The nanobody covered a mostly helical surface of the regulatory protein RecX from Parabacteroides, where aromatic and aliphatic side chains lay among acidic and basic ones, with a few loop residues completing the patch. All structures and outcomes described here were computed with a structural model, so they are plausible predictions that no measurement has confirmed.

The target sequence, possibly a single domain of the protein: MKEITEAEMLRKMAAYCAASEHCAEEVRKKIDAAGLPGDAAGRIIARLKEEKFIDEARYAHSFTNDKFRFNKWGRVKVAYELQRKNIPEAFINEALASIDEAEYRATLLDLLRGKLKSTKYKDGRDLYAKLSRFAASRGFEGATTYACLRDLVNSTTDEPDDAALE

The starting nanobody: QVQLVESGGGLVQAGGSLRLSCAASGYTLSNSNLGWYRQAPGKERELVAGISPSGGSTYYADSVKGRFTISRDNAKNTVYLQMNSLKPEDTAVYYCAAVDPDNDDDYYWGQGTQVTVSS

Here is the predicted structure of the unmutated complex.
């Protein structure tokens, strides 16, 4: 049975990293699946980091941007997933800090407005609880959610629609 | 079988406009986050524009703000990218993407459509 050499795997992983951003954990899993002997994975990853095919600070920023801007995840969920990928906490914190706070709140407010339109509720307390749970499931912090819900409620009370509130 | 199919790419002169379309089959887009990515030769794939299920939250990369507009038509199961004031640096393969909000590991990608902007 022909086995892939360490040099061949390095070339494959360099191409893999050039096609899209990957962290060391993702690359290690691919190398381990090939069953190379010894600490080949460690040597390959060290070389990929040296040549900047892997850069975990860069990965954290790219991941955060994609998950917030495309997937509409809050910081809590982004941080949790980056931790599961063994990204150093300092890089996670830097990436999360790069999100503009006004944009972050505006994104959550839009999600809450959309959820409000499809949510059945008995009263304002029930609505608040349902929207808070929704925001938490998307990874948004309680303080930010509370501020957005106050803005949403104020907007709703300024436009009479008592059928939706009753 | 899920398929996302892009159309509307081609060759255009700088300053021109193109409208990309992406239609889905085997998957209903209405509850998904939708986006357009692009990848130029020798560069990493980048998110160009994104849109929430309601259409109320949009994102644009700084390089395209004010020139590109993402929109969705849930009745036609389609997402669009209107590209105005095109520049040579917009030359890339453009991919539409959808993600199930309940399963973040399941991205759906189109095959891509080439956009070439000549000087």
């Amino acid at each position: 049975m022909k086995e892939i050499t360490e040099a061949e795997m390095l070339r494959k992983m360099a191409a893999y990293c050039a096609a899209s951003e990957h962290c060391a954990e993702e690359v290690r899993k691919k190398i381990d699946a090939a069953g190379l002997p010894g600490d080949a994975a460690g040597r390959i990853i060290a070389r990929l980091k040296e040549e900047k095919f892997i850069d975990e600070a860069r990965y954290a920023h790219s991941f955060t941007n994609d998950k917030f801007r495309f997937n509409k995840w809050g910081r809590v969920k982004v941080a949790y997933e980056l931790q599961r990928k063994n990204i150093p906490e300092a890089f996670i914190n830097e990436a999360l800090a790069s999100i503009d706070e006004a944009e972050y709140r505006a994104t959550l407010l839009d999600l809450l407005r959309g959820k409000l339109k499809s949510t059945k509720y008995k009263d304002g307390r029930d609505l608040y609880a349902k929207l808070s749970r929704f925001a938490a499931s998307r990874g948004f912090e309680g303080a930010t959610t509370y501020a957005c819900l106050r803005d949403l409620v104020n907007s709703t009370t300024d436009e009479p629609d008592d059928a939706a509130l009753e | 079988q899920v398929q996302l199919v892009e159309s509307g790419g081609g060759l255009v002169q700088a300053g021109g406009s193109l409208r990309l379309s992406c239609a889905a089959s085997g998957y209903t887009l209405s509850n998904s986050n939708l986006g357009w990515y692009r990848q130029a030769p020798g560069k990493e794939r980048e998110l160009v524009a994104g849109i929430s299920p309601s259409g109320g939250s949009t994102y644009y990369a700084d390089s395209v703000k004010g020139r590109f507009t993402i929109s969705r038509d849930n009745a036609k199961n389609t997402v669009y990218l209107q590209m105005n004031s095109l520049k040579p640096e917009d030359t890339a393969v453009y991919y539409c993407a959808a993600v199930d909000p309940d399963n973040d590991d399941d991205y759906y990608w189109g095959q891509g459509t080439q956009v070439t902007v000549s000087s």

Residues are numbered sequentially along each chain, not by an antibody scheme. Each round made one swap in the reference, the best design up to that point, and was compared with it.

Round 1, Ser52Asp in CDR2, gave a large predicted gain. The serine had hydrogen-bonded to target Asp110, whereas the aspartate lay against target Leu111. Binder Ser54 and Ser57 also lost contact with Asp110, while Pro101 and Asp102 in CDR3 reached target Arg138, the latter through a salt bridge. Repulsion between the acids may have nudged the loops into a better arrangement. This design became the reference.

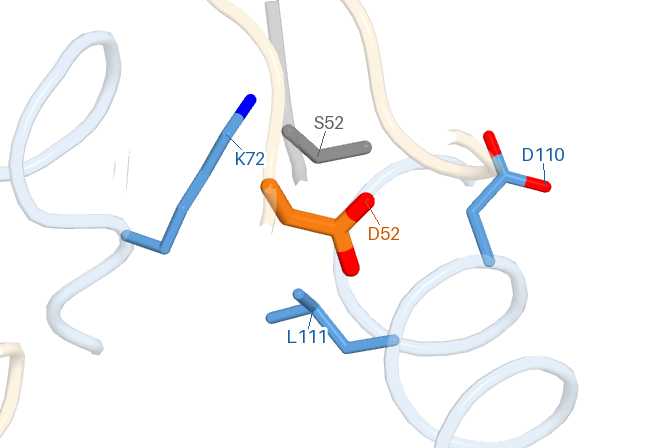
Ser52Asp, with the old side chain in gray, the new one in orange, and target Lys72, Asp110 and Leu111 in blue. Here and below, any dashes link polar atoms that lie close in one sampled model; a bond that most other predictions lack is treated as absent in the text.

In round 2, Leu34Ile in CDR1 was predicted to be severely damaging. The leucine had only grazed target Phe70, yet the variant could not be placed reliably on RecX. So slight a contact did not explain the loss, and leucine stayed.

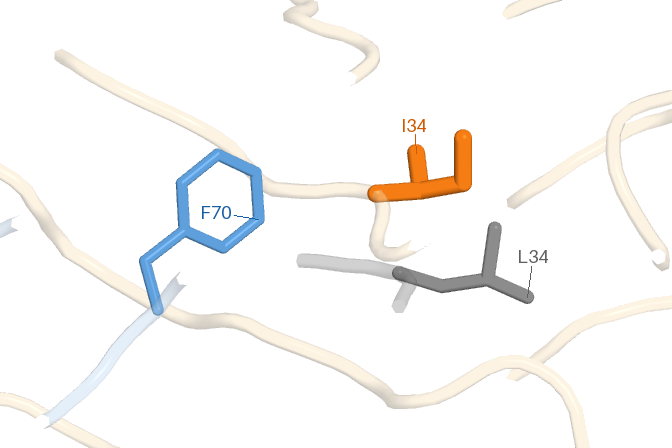
Leu34Ile beside target Phe70.

Val99Thr in CDR3, round 3, came out ahead in the prediction. Threonine kept valine's contact with target Phe70 and added one with target Asn71. Binder Asn33 also settled against Asn71, binder Ser57 returned to target Asp110, and binder Asp104 gained a backbone hydrogen bond with target Lys67, although the Arg138 contacts from round 1 disappeared. A hydroxyl on a valine-shaped side chain probably suited this boundary between an aromatic ring and an amide. The swap was carried forward.

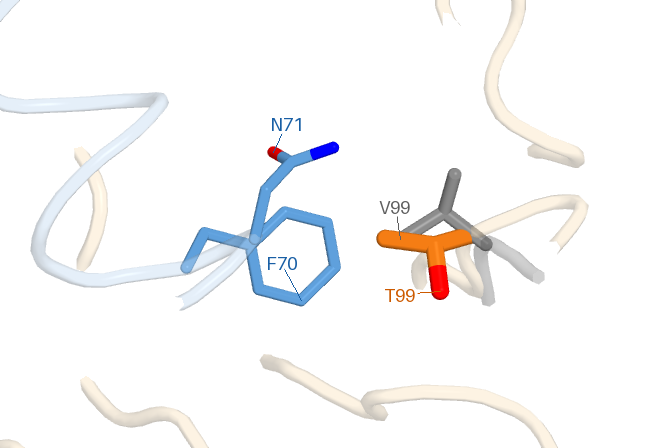
Val99Thr with target Phe70 and Asn71.

Round 4 applied Leu34Ile to the updated reference and gave a predicted loss. Either side chain merely brushed target Phe70. Binder Tyr107 gained a hydrogen bond to target Asp66, while binder Ser57 slipped off target Asp110. Position 34 usually points into a nanobody's core, so altered branching may have acted indirectly through the fold. Leucine was retained.

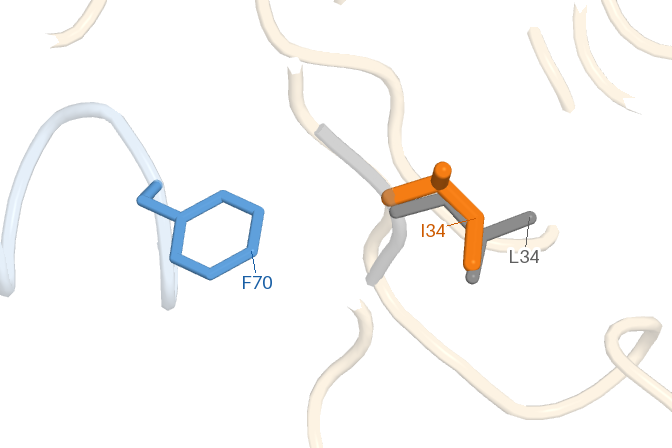
Leu34Ile in the Thr99 background, near target Phe70.

Asp104Trp in CDR3, round 5, was predicted to weaken binding greatly. The aspartate had rested on target Trp73, with a salt bridge to Lys77 and a backbone hydrogen bond with Lys67, despite lying near the target's Glu81. Tryptophan instead met target Lys72 and Leu111 and made a backbone hydrogen bond with Asn71. The whole binder shifted, taking its Asp52 off Leu111 and close to the like-charged target Asp110. The bulky, neutral ring apparently could not occupy the small acid's place, and the swap was dropped.

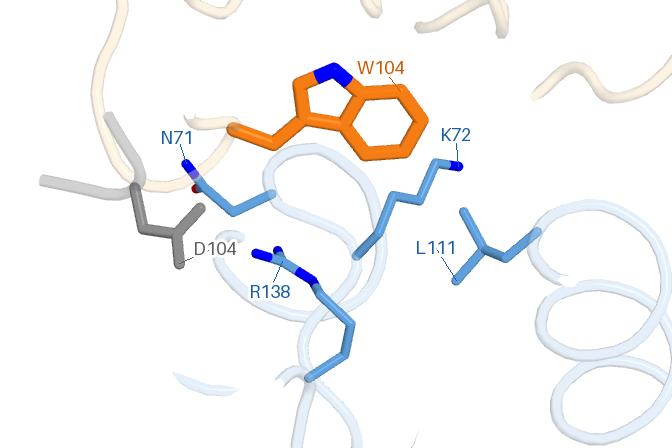
Asp104Trp, with the old binder overlaid on the new pose, among target Asn71, Lys72, Leu111 and Arg138.

In round 6, Tyr107Phe in CDR3 came out far behind in the prediction. The ring still lay against target Phe70 and Asn71, but tyrosine's hydrogen bonds to target Lys67 and Asn71 were gone. New bonds from binder Asp104 to target Asn71, Trp73 and Arg138 did not compensate. Since only a hydroxyl had been removed, this position seemed to need a polar group as well as nonpolar contact. The reference was unchanged.

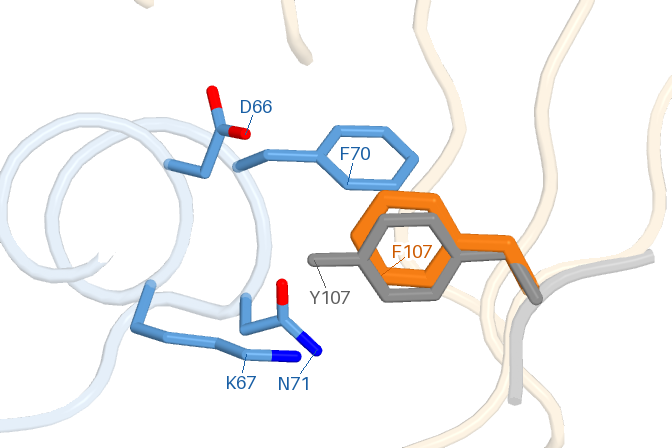
Tyr107Phe with target Asp66, Lys67, Phe70 and Asn71.

A large predicted loss followed Asn33Asp in CDR1, the swap of round 7. Asparagine had sat against target Phe70 and Asn71, and with aspartate no dependable binding arrangement emerged. The side chains are almost the same shape, so the likely cost was burying a charge beside an aromatic ring or losing a hydrogen-bond donor. Asparagine remained.

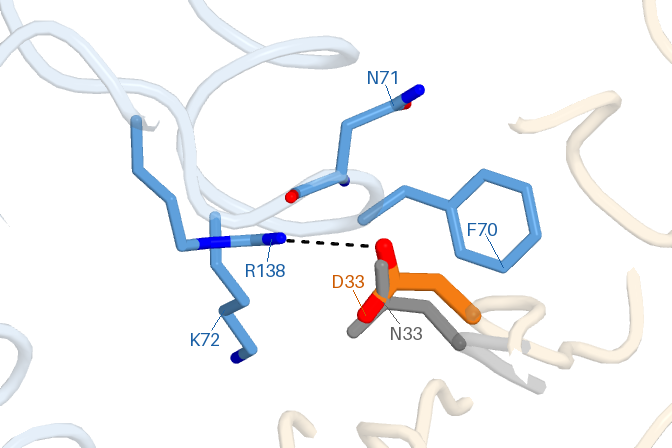
Asn33Asp near target Phe70, Asn71, Lys72 and Arg138.

Round 8, Ala97Thr at the base of CDR3, was predicted to be highly damaging. Alanine's methyl group had touched target Phe70, while the threonine variant had no convincing position on the target. There may have been no room for a branched side chain so close to the ring. The swap was discarded.

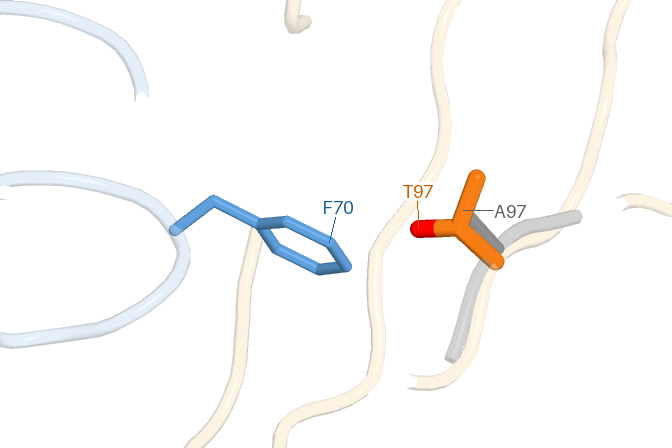
Ala97Thr, overlaid on the earlier design's pose, beside target Phe70.

Tyr59Arg in CDR2, round 9, was predicted to weaken binding sharply. Tyrosine had lain along target Arg69, and the modelled complex became uncertain without it. Aromatic rings pair well with arginine, whereas another arginine would remove that surface and probably add repulsion. Tyrosine was kept.

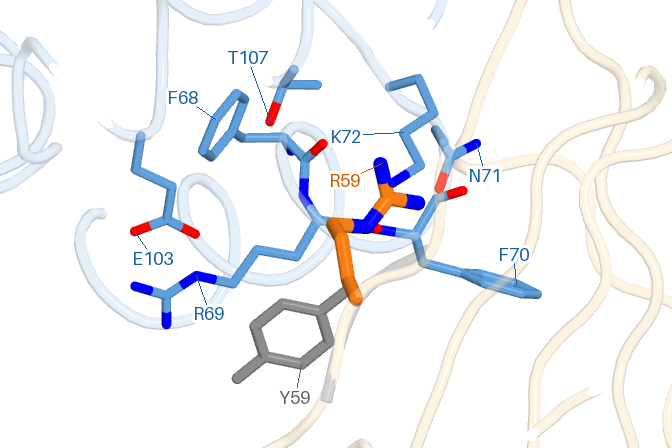
Tyr59Arg, overlaid on the earlier design's pose, with target residues including Arg69, Lys72, Glu103 and Thr107.

Round 10 tried Tyr59Asn at the same position, for a large predicted loss. Asparagine still contacted target Arg69 and even hydrogen-bonded to its backbone, though binder Thr99 lost touch with target Asn71. That a neutral replacement also fared badly suggested that the broad ring itself mattered, beyond any question of charge. The reference stood.

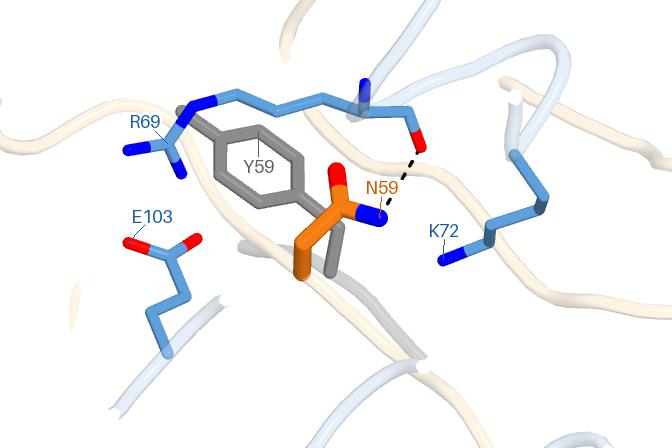
Tyr59Asn with target Arg69, Lys72 and Glu103.

In round 11, Gly35Tyr in CDR1 fell far behind in the prediction. Glycine had made only marginal contact with target Phe70, and the tyrosine variant could not be positioned with any certainty. The absence of a side chain probably left space that the target's ring needed, and glycine stayed.

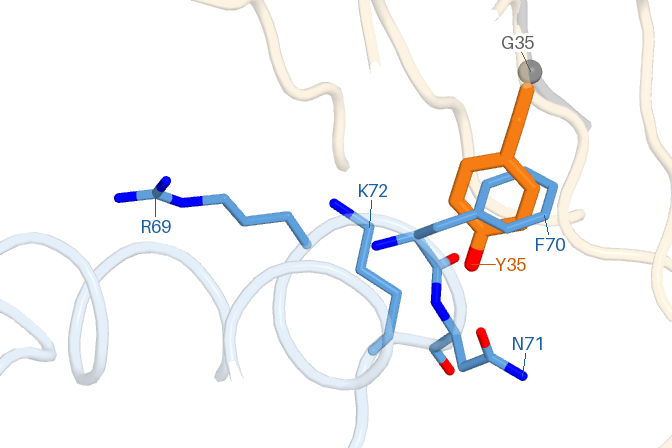
Gly35Tyr, overlaid on the earlier design's pose, with target Arg69, Phe70, Asn71 and Lys72.

Leu34Glu in CDR1, round 12, was predicted to be damaging. Like leucine, glutamate hardly reached target Phe70. Binder Tyr107 gained a hydrogen bond to target Asp66, and binder Thr99 parted from target Asn71. As with isoleucine, disturbed packing within the nanobody was a likelier cause than any direct contact. The swap was not kept.

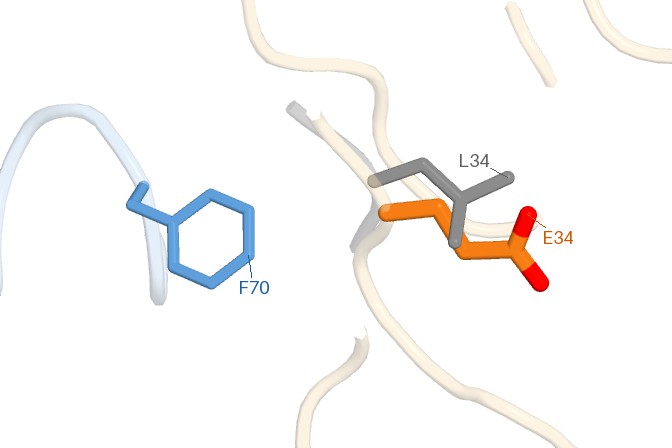
Leu34Glu beside target Phe70.

Round 13, Ser57Thr in CDR2, brought a heavy predicted loss. Serine had hydrogen-bonded to target Lys72 while fitting against Asp110 and Leu111. Threonine preserved the hydroxyl, yet no reliable complex was obtained, perhaps because its extra methyl group crowded a snug site. Serine was retained.

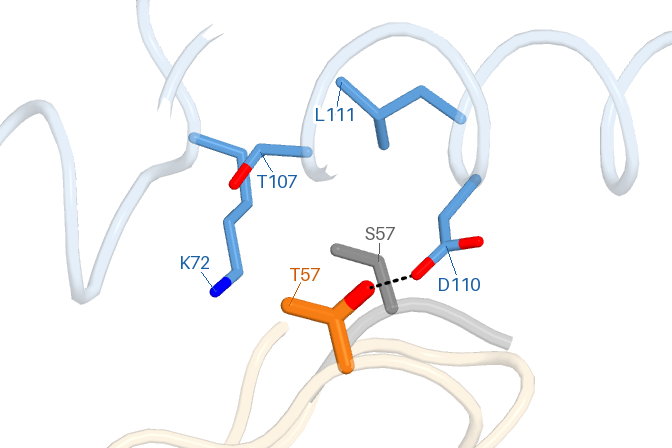
Ser57Thr among target Lys72, Thr107, Asp110 and Leu111.

In round 14, Tyr107Lys in CDR3 was predicted to be advantageous. Lysine gave up the hydrogen bonds to target Lys67 and Asn71, but stayed against Phe70 and formed a salt bridge with target Asp66. That pairing apparently outweighed the nearby positive charge of Lys67, and supplied a polar anchor that phenylalanine had lacked. Binder Asp104 meanwhile traded target Lys77 for Arg138 as its salt-bridge partner, moved its backbone hydrogen bond from Lys67 to Asn71, and hydrogen-bonded to Trp73. Binder Thr99 lost its contact with Asn71. This design became the reference.

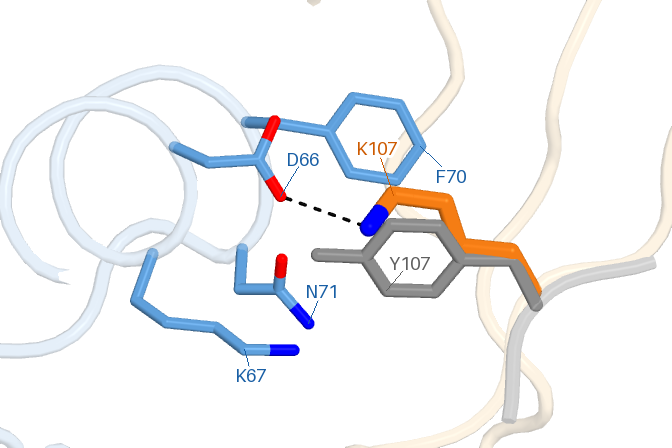
Tyr107Lys with target Asp66, Lys67, Phe70 and Asn71.

Ser54Ile in CDR2, round 15, came out behind in the prediction. Both residues lay against target Gly114, so the larger, greasier side chain found no new partner. The salt bridge from binder Asp104 switched from target Arg138 back to Lys77, but the contacts gave no clear reason for the loss. Serine stayed.

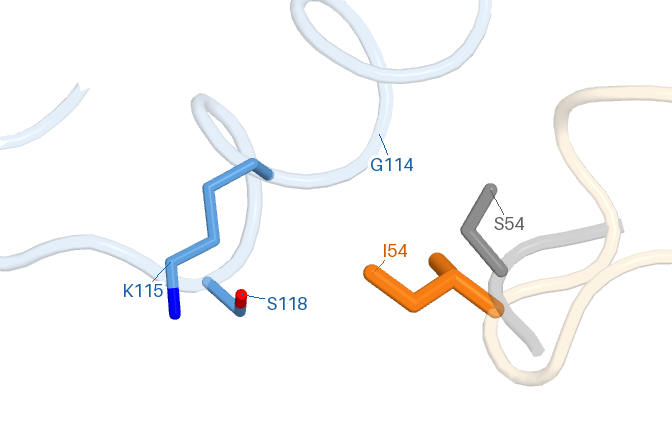
Ser54Ile near target Gly114, Lys115 and Ser118.

Round 16, Ala98Leu in CDR3, was predicted to weaken binding. Neither residue did more than skim target Phe70. Binder Pro101 gained a backbone hydrogen bond with target Arg138, while binder Asp104 lost its salt bridge there, so the added bulk may have reshaped the loop. The swap was dropped.

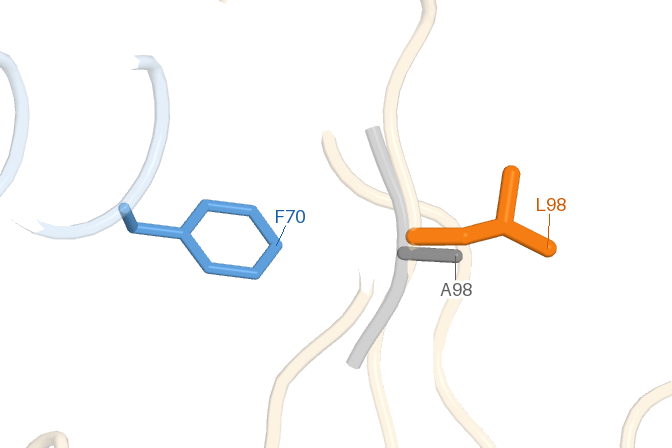
Ala98Leu beside target Phe70.

The best design overall was that of round 14, carrying Ser52Asp, Val99Thr and Tyr107Lys. It came out far ahead of the start in the prediction, and its interface was modelled with confidence.

Its sequence: QVQLVESGGGLVQAGGSLRLSCAASGYTLSNSNLGWYRQAPGKERELVAGIDPSGGSTYYADSVKGRFTISRDNAKNTVYLQMNSLKPEDTAVYYCAATDPDNDDDKYWGQGTQVTVSS

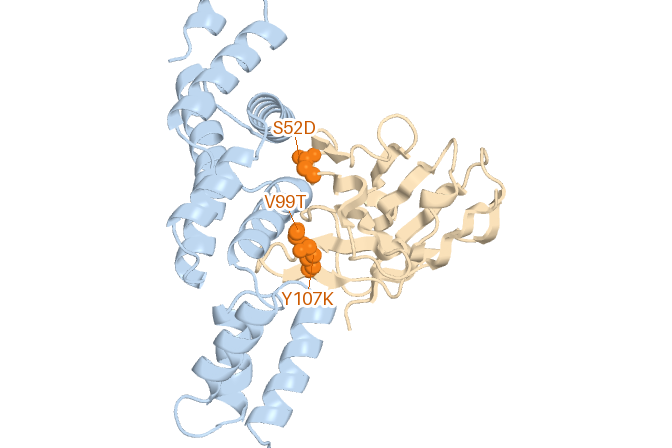
The whole final complex, with RecX in pale blue, the nanobody in pale orange, and the side chains from Ser52Asp, Val99Thr and Tyr107Lys as orange spheres.

The predictions favored a binder that closely surrounded target Phe70, here with Tyr37, Leu47, Ala97, Thr99 and Lys107. Around that ring, they preferred very small residues at binder positions 35 and 97, a neutral amide at 33 to bond with the backbone of target Asn71, and a small polar side chain at 99. Position 107 did best when it combined contact with the ring and a polar tip, especially a positive one facing target Asp66.

Farther out, the predictions favored an aromatic ring at binder position 59 against target Arg69, aspartate at 52 by target Lys72 and Leu111, serines at 54 and 57, and a small acid at 104 beside target Trp73 and within reach of a basic partner. They argued against adding bulk at 35, 54, 57, 97, 98 or 104, placing a negative charge at 33, removing the ring at 59, leaving 107 wholly nonpolar, or replacing the binder's Leu34, however little it touched the target.